# Nanobody substitutions against an HPt domain protein

The target is an HPt domain-containing protein from Candidatus Roizmanbacteria.

Target sequence: MPVDLNEYKQLYLETASDKLSEMTDLLSAVEQRHDPKAQADFHRLAHSIKSQSLVMGYYQLGLAGKILEALFRAVQKDQIKLDTNIFEIIKKTLNAMNQSLISIQSQQGELNLSHEIQSLEEHTKIRLLDP

Starting nanobody and first template, numbered sequentially: QVQLVESGGGLVQAGGSLRLSCAASGYISHILIMGWYRQAPGKERELVAGIFLIFGPTYYADSVKGRFTISRDNAKNTVYLQMNSLKPEDTAVYYCAAVVFGYPLEDYWGQGTQVTVSS

This is the structural model for those sequences.
């Protein structure tokens, strides 16, 4: 008997919304204080969003989580510096992800996040297609 | 392939506790969800508790909230179900299941372990 992933949908939506809210707060701490703990926590939550969105079949949310994960991994390694422009793009991406959760909750499906993902790729030089 | 082996079932008096274990082996790197299901005689199998393995939230059926806790030990690739304040209606065969990432997603089931709660 197959596992019915619909039994997990409401848990996913509620906790993904909570994760995005926490990521927004962490982003402020990174911007204001370059806080290494906030960087690590953001990376961990991005990894979680990626994994959980993909298993639920929300590909666009999964890709958004993946690029945010890759970005903060690079920030932790001092390979990328976040400037004001990149911070604003991250904020817009988190907001678009939250709007996508609202759309899923209302039975409209996930939103296309390709613009936000492409903007991050262009400004950070991260390429999602690299394995 | 993923293999799941449940253990820890048995006979217990009402109000007692049991701890179930589900050890995963094989191609385990892509397991994304693990869950405990139960099936009482004459009833359909139901999800009791589940966990997203990547820093994930846990799910509990309303009938077990506050009494059961799902947890995991990454070093042993094992998920546990701590069952406290057991009631006769918790009597069932308990199954472990895993959802593995892929196209299509695949799910794997253990053979089940009997839990019997006597009044």
């Amino acid at each position: 008997m197959p596992v019915d992933l619909n039994e997990y949908k409401q848990l996913y939506l509620e906790t993904a919304s909570d994760k995005l809210s926490e990521m927004t707060d962490l982003l402020s701490a990174v911007e204001q204080r370059h806080d290494p703990k906030a960087q690590a926590d953001f990376h961990r939550l991005a990894h979680s969003i990626k994994s959980q969105s993909l298993v639920m079949g929300y590909y666009q949310l999964g890709l958004a989580g993946k690029i945010l994960e890759a970005l903060f991994r690079a920030v932790q390694k001092d390979q990328i510096k976040l400037d004001t422009n990149i911070f604003e793009i991250i904020k817009k991406t988190l907001n678009a992800m939250n709007q996508s959760l609202i759309s899923i909750q209302s039975q409209q499906g996930e939103l296309n996040l390709s613009h936000e993902i492409q903007s991050l790729e262009e400004h950070t030089k991260i390429r999602l297609l690299d394995p | 392939q993923v293999q799941l082996v449940e253990s820890g079932g048995g006979l217990v008096q009402a109000g007692g506790s049991l701890r179930l274990s589900c050890a995963a082996s094989g191609y385990i790197s892509h397991i994304l969800i693990m869950g405990w299901y139960r099936q009482a005689p004459g009833k359909e199998r139901e999800l009791v508790a589940g966990i997203f393995l990547i820093f994930g939230p846990t799910y509990y059926a309303d009938s077990v909230k506050g009494r059961f806790t799902i947890s995991r030990d990454n070093a042993k690739n094992t998920v546990y179900l701590q069952m406290n304040s057991l009631k006769p209606e918790d009597t069932a065969v308990y199954y472990c299941a895993a959802v593995v990432f892929g196209y299509p997603l695949e799910d794997y089931w253990g053979q089940g372990t009997q839990v019997t709660v006597s009044s």

All structures and effects on binding are a model's predictions, not measurements.

## Trial 1: Tyr59→His

Problem: Tyr59, in the binder's CDR2, only grazes target Glu7 and Leu11. How does histidine compare?

Solution: Predicted affinity decreases. The variant has no reliable modelled pose, but a polar ring may be a poor neighbor for the target's leucine.

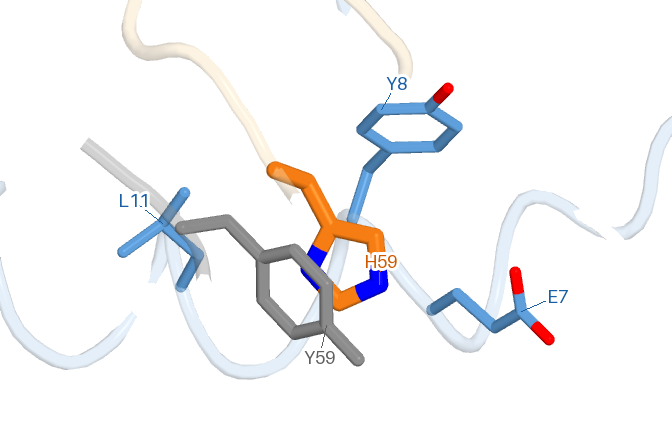
Tyr59→His near target Glu7, Tyr8 and Leu11, with the old side chain gray, the new one orange and target residues blue. Here and below, any dashes link polar atoms that lie close in one sampled model; the description keeps to bonds found in a majority of the models.

## Trial 2: Tyr59→Trp

Problem: What if the same lightly touching tyrosine becomes tryptophan?

Solution: This is a poorer predicted binder than the template, and its placement is uncertain. The broad, rigid ring may not fit here.

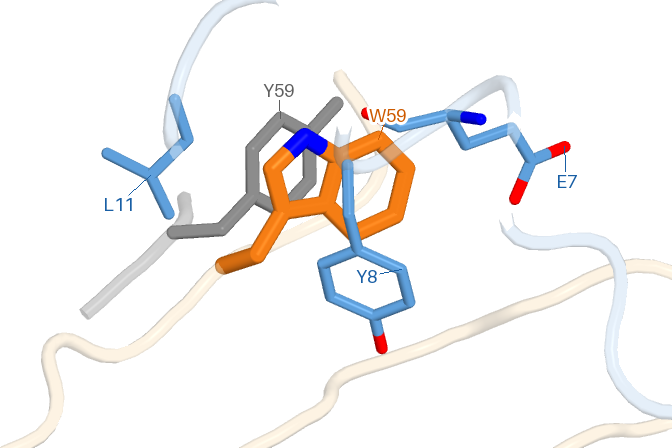
Tyr59→Trp near target Glu7, Tyr8 and Leu11.

## Trial 3: Pro57→Ile

Problem: Binder Pro57, in CDR2, rests against target Leu11 and Thr15. What does isoleucine do there?

Solution: It is predicted to destabilize the complex greatly, and no dependable pose emerges. A bulkier, branched side chain may crowd the target helix.

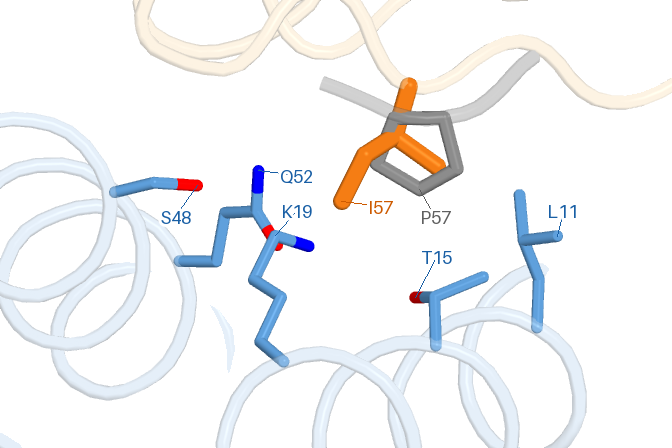
Pro57→Ile, laid onto the template's pose, with target Leu11, Thr15, Lys19, Ser48 and Gln52.

## Trial 4: Tyr59→Leu

Problem: Leucine replaces binder Tyr59, which brushes target Glu7 and Leu11. Which way does predicted affinity move?

Solution: Predicted affinity increases, and the variant becomes the template. Leu59 packs against target Tyr8 and Leu11, suggesting that this hydrophobic patch suits an aliphatic side chain better than the rings tried. Elsewhere, binder Tyr37 gains a hydrogen bond to target Tyr8, while binder Phe55 leaves target Ser48.

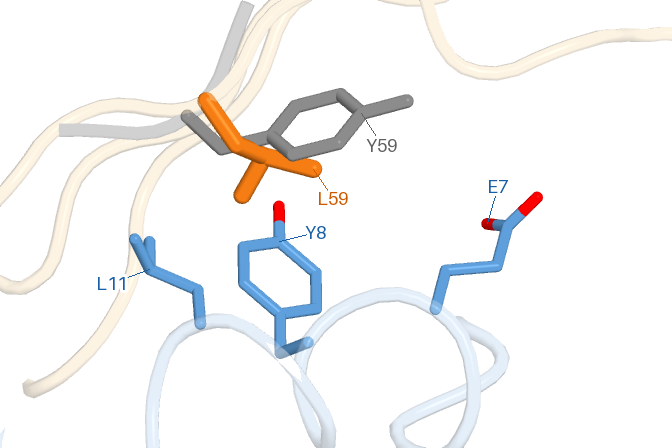
Tyr59→Leu with target Glu7, Tyr8 and Leu11.

## Trial 5: Pro57→Ser and Asp107→Ala

Problem: Binder Pro57 touches target Leu11 and Thr15. Binder Asp107, in CDR3, lies against target Pro2 and Val3 and hydrogen-bonds to the Val3 backbone. How do serine at 57 and alanine at 107 fare together?

Solution: The pair makes a much poorer predicted binder, with no trustworthy pose. Alanine has no side-chain group for hydrogen bonding, which may matter, but neither substitution can be blamed alone.

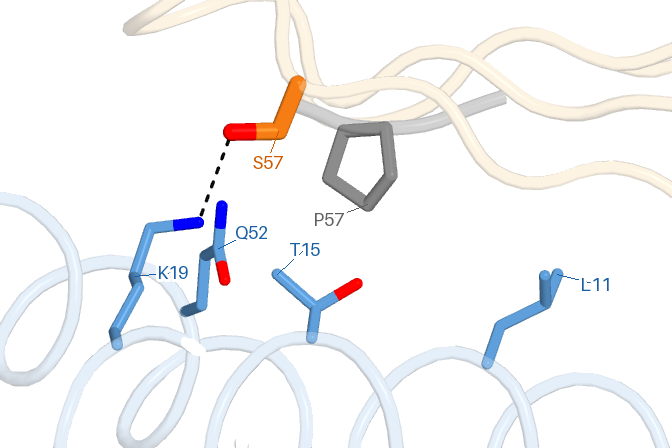
Pro57→Ser with target Leu11, Thr15, Lys19 and Gln52.

## Trial 6: Phe55→Asp

Problem: In the template, CDR2 residue Phe55 contacts only target Arg44. What follows from exchanging its ring for a carboxylate?

Solution: Predicted affinity increases sharply, giving a new template. Asp55 forms a salt bridge with target Lys19 and hydrogen bonds to target Ser48 and Gln52, polar partners that probably explain the gain. Binder Ile54 shifts from target Ser51 to Gln52, and binder Phe52 loses target Val55 and Met56.

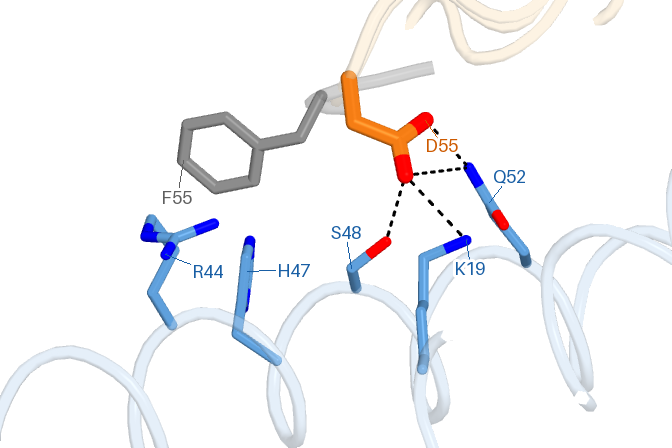
Phe55→Asp with target Lys19, Arg44, His47, Ser48 and Gln52.

## Trial 7: Leu32→Gln

Problem: Binder Leu32, in CDR1, leans on target Val55. What is the effect of glutamine?

Solution: The substitution is predicted to stabilize the complex and is carried forward. Gln32 still touches target Val55, while binder Phe52 loses target Tyr8 and binder Asp55 loses its hydrogen bond to target Ser48. These contacts do not explain the gain.

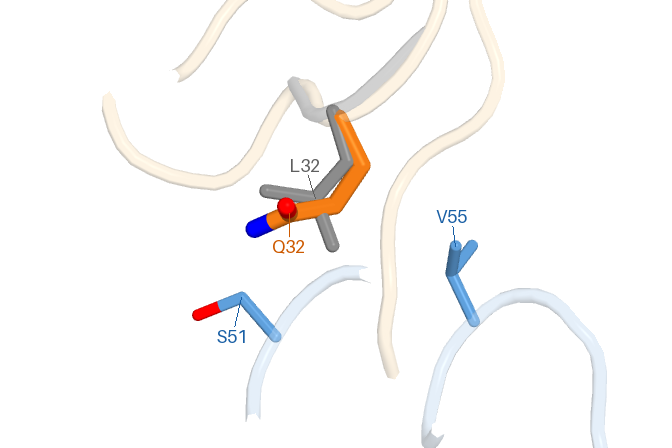
Leu32→Gln with target Ser51 and Val55.

## Trial 8: Ile33→Phe

Problem: The binder's next CDR1 residue, Ile33, sits against target Tyr8. How does phenylalanine perform there?

Solution: Predicted affinity decreases steeply, and the model cannot place the binder with confidence. The space beside target Tyr8 may be too tight for a ring.

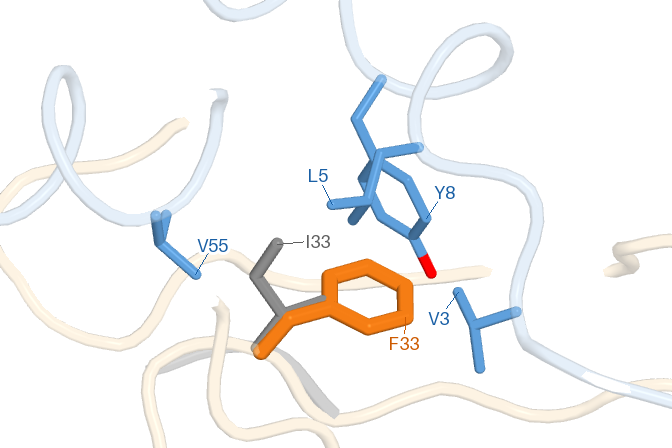
Ile33→Phe, laid onto the template's pose, with target Val3, Leu5, Tyr8 and Val55.

## Trial 9: Asp55→Trp

Problem: Binder Asp55 has a salt bridge to target Lys19 and a hydrogen bond to target Gln52. What happens with tryptophan instead?

Solution: The result is a poorer predicted binder. Trp55 spreads over target Tyr12, Thr15, Ala16, Lys19, Ser48, Ile49 and Gln52, and hydrogen-bonds to Ser48. Binder Phe52 regains target Tyr8 and Met56 but loses Gln52, and binder Ile54 leaves target His47. Broader packing apparently cannot replace the charge pair, consistent with aspartate also outperforming phenylalanine.

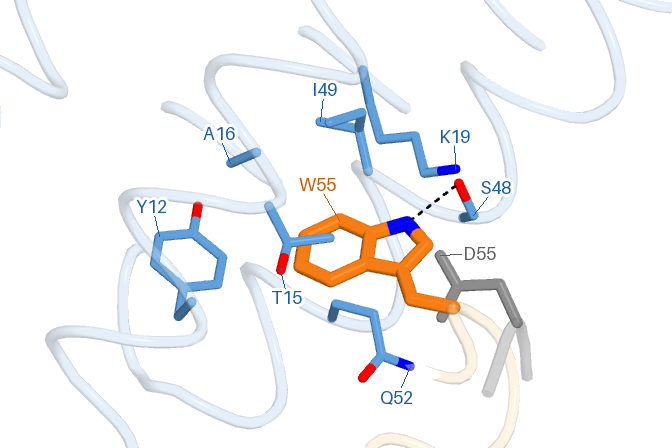
Asp55→Trp with target Tyr12, Thr15, Ala16, Lys19, Ser48, Ile49 and Gln52.

## Trial 10: Gly50→Arg

Problem: Binder Gly50, in CDR2, just reaches target Tyr8. What comes of placing arginine here?

Solution: Arginine is predicted to destabilize the complex severely, leaving the pose unresolved. There is probably little room for a long, charged side chain so near target Tyr8.

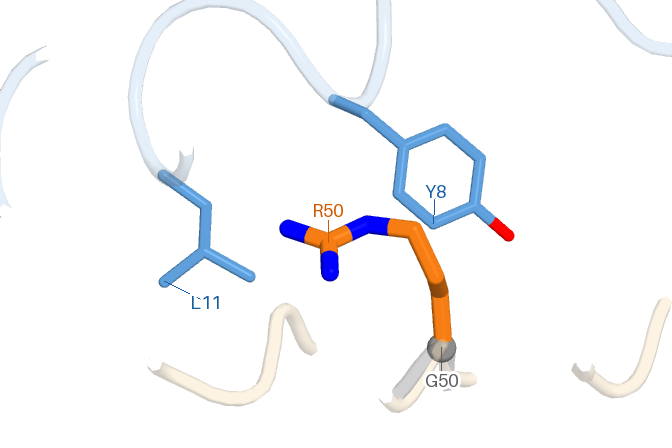
Gly50→Arg, laid onto the template's pose, with target Tyr8 and Leu11.

## Trial 11: Pro57→Ser and Asp107→Ser

Problem: Binder Pro57 meets target Leu11 and Thr15, while binder Asp107 touches target Pro2 and Val3 and hydrogen-bonds to the latter's backbone. What if both become serine?

Solution: This is a better predicted binder, and it becomes the template. Ser57 touches only target Leu11, and Ser107 keeps the aspartate's contacts, hydrogen bond included. Binder Phe52 regains target Tyr8 and Met56, and binder Asp55 now also packs against target Lys19.

Neither substitution can be credited alone. The contrast with trial 5 suggests that hydrogen bonding at 107 matters, although that template also differed at 32 and 55.

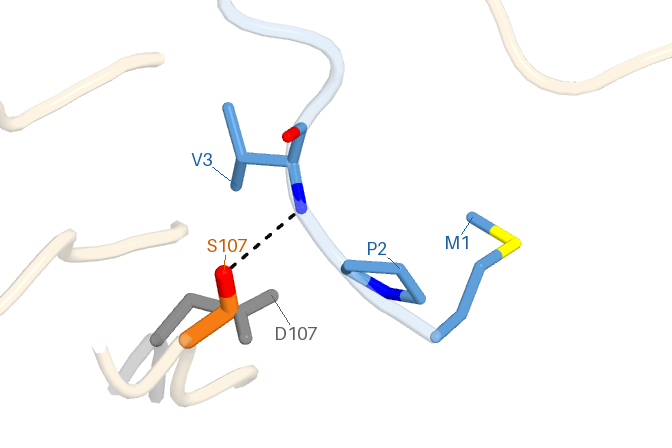
Asp107→Ser with target Met1, Pro2 and Val3.

## Trial 12: Val99→Tyr

Problem: Binder Val99, in CDR3, nestles against target Val3 and Leu5. How does tyrosine compare?

Solution: Predicted affinity decreases. Tyr99 touches the same two residues, but its bulk seems to disturb its neighbors. Binder Leu105 moves from target Val55 to Leu5, and binder Ile33 picks up target Val55. Binder Phe52 and Ser107 lose target Tyr12 and Pro2, respectively.

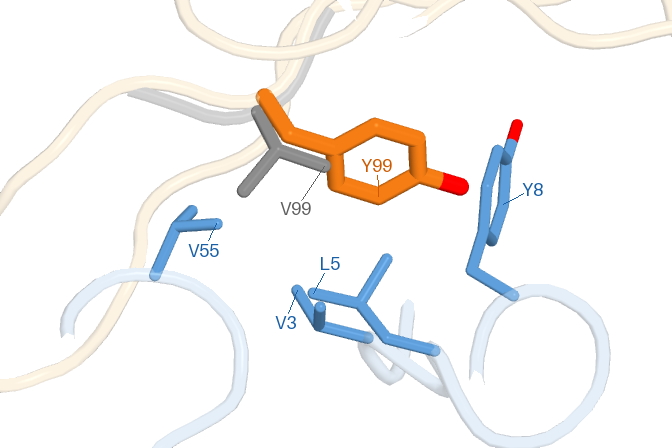
Val99→Tyr with target Val3, Leu5, Tyr8 and Val55.

## Trial 13: Ile51→Val

Problem: Binder Ile51, in CDR2, makes only glancing contact with target Tyr8. What does trimming it to valine do?

Solution: Predicted affinity is essentially unchanged, so the template keeps isoleucine. Val51 has the same marginal contact, suggesting that the missing methyl group contributes little to the interface.

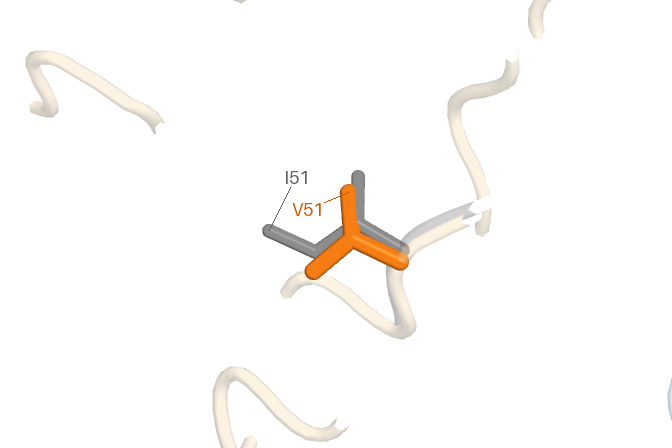
Ile51→Val, with no target residue close enough to be drawn.

## Trial 14: Phe52→Ile

Problem: Binder Phe52, in CDR2, contacts target Tyr8, Leu11, Tyr12, Gln52 and Met56. What changes with isoleucine?

Solution: The variant is a far poorer predicted binder. Ile52 reaches only target Leu11 and Gln52. It is still hydrophobic, but probably lacks the length and flat face needed to meet the tyrosines and methionine.

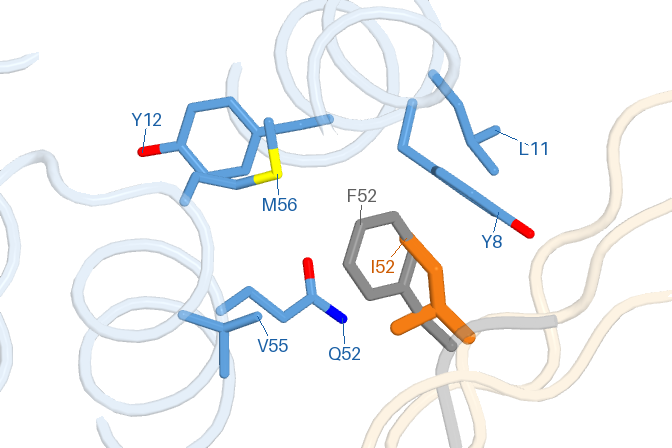
Phe52→Ile with target Tyr8, Leu11, Tyr12, Gln52, Val55 and Met56.

## Trial 15: Ser57→Tyr

Problem: Binder Ser57 touches target Leu11. How does the complex respond to tyrosine here?

Solution: A large decrease in predicted affinity follows. Tyr57 adds contact with target Thr15, but binder Phe52 loses target Met56 and binder Asp55 no longer packs against target Lys19. As with isoleucine, extra bulk at 57 may keep CDR2 from seating properly.

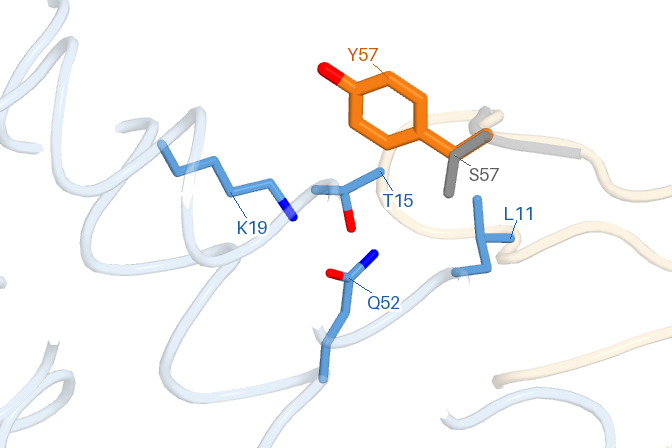
Ser57→Tyr with target Leu11, Thr15, Lys19 and Gln52.

## Trial 16: Gly50→Asn and Leu105→Phe

Problem: Binder Gly50 skims target Tyr8, and binder Leu105, in CDR3, rests on target Val55. What do asparagine at 50 and phenylalanine at 105 do together?

Solution: They are predicted to destabilize the complex strongly, and no reliable pose is found. Both add bulk, and crowding at 50 would echo the arginine result, but either substitution could be responsible.

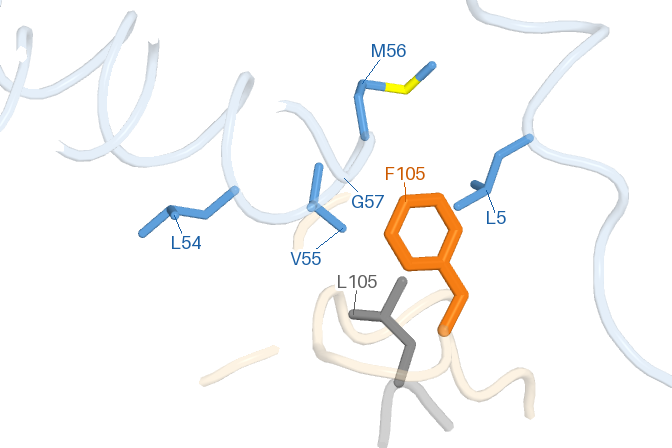
Leu105→Phe, laid onto the template's pose, with target Leu5, Leu54, Val55, Met56 and Gly57.

## The best design

The template from trial 11 is the best overall, carrying Leu32→Gln, Phe55→Asp, Pro57→Ser, Tyr59→Leu and Asp107→Ser. It is a much better predicted binder than the starting nanobody, with a confidently modelled interface.

Final sequence: QVQLVESGGGLVQAGGSLRLSCAASGYISHIQIMGWYRQAPGKERELVAGIFLIDGSTLYADSVKGRFTISRDNAKNTVYLQMNSLKPEDTAVYYCAAVVFGYPLESYWGQGTQVTVSS

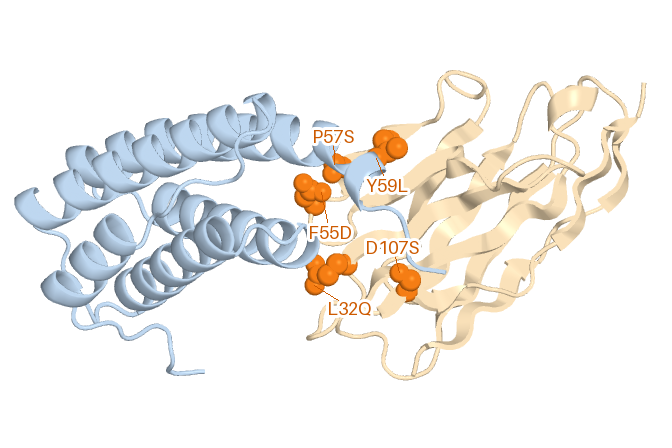
The whole final complex, with the target pale blue, the binder pale orange and side chains that differ from the start as orange spheres.

## What this target wants from a binder

In CDR2, the predictions favor an aromatic ring at 52, spanning target Tyr8, Leu11, Tyr12, Gln52 and Met56, and an acid at 55 to pair with target Lys19. They also favor aliphatic leucine at 59, against target Tyr8 and Leu11, and a small residue at 57.

In CDR3, compact hydrophobic valine at 99 suits target Val3 and Leu5, and a small hydrogen-bonding residue at 107 appears to suit the Val3 backbone. In CDR1, glutamine at 32 is preferred to leucine beside target Val55, for unclear reasons. Binder Ile54, Phe101 and the framework residues Tyr37, Arg45, Leu47 and Trp109 add contacts but are untested.

The predictions disfavor added bulk at binder positions 33, 50, 57 and 99, rings at 55 and 59, and shrinking Phe52 to isoleucine. Matching each patch's size and charge appears to matter more than touching more of the target.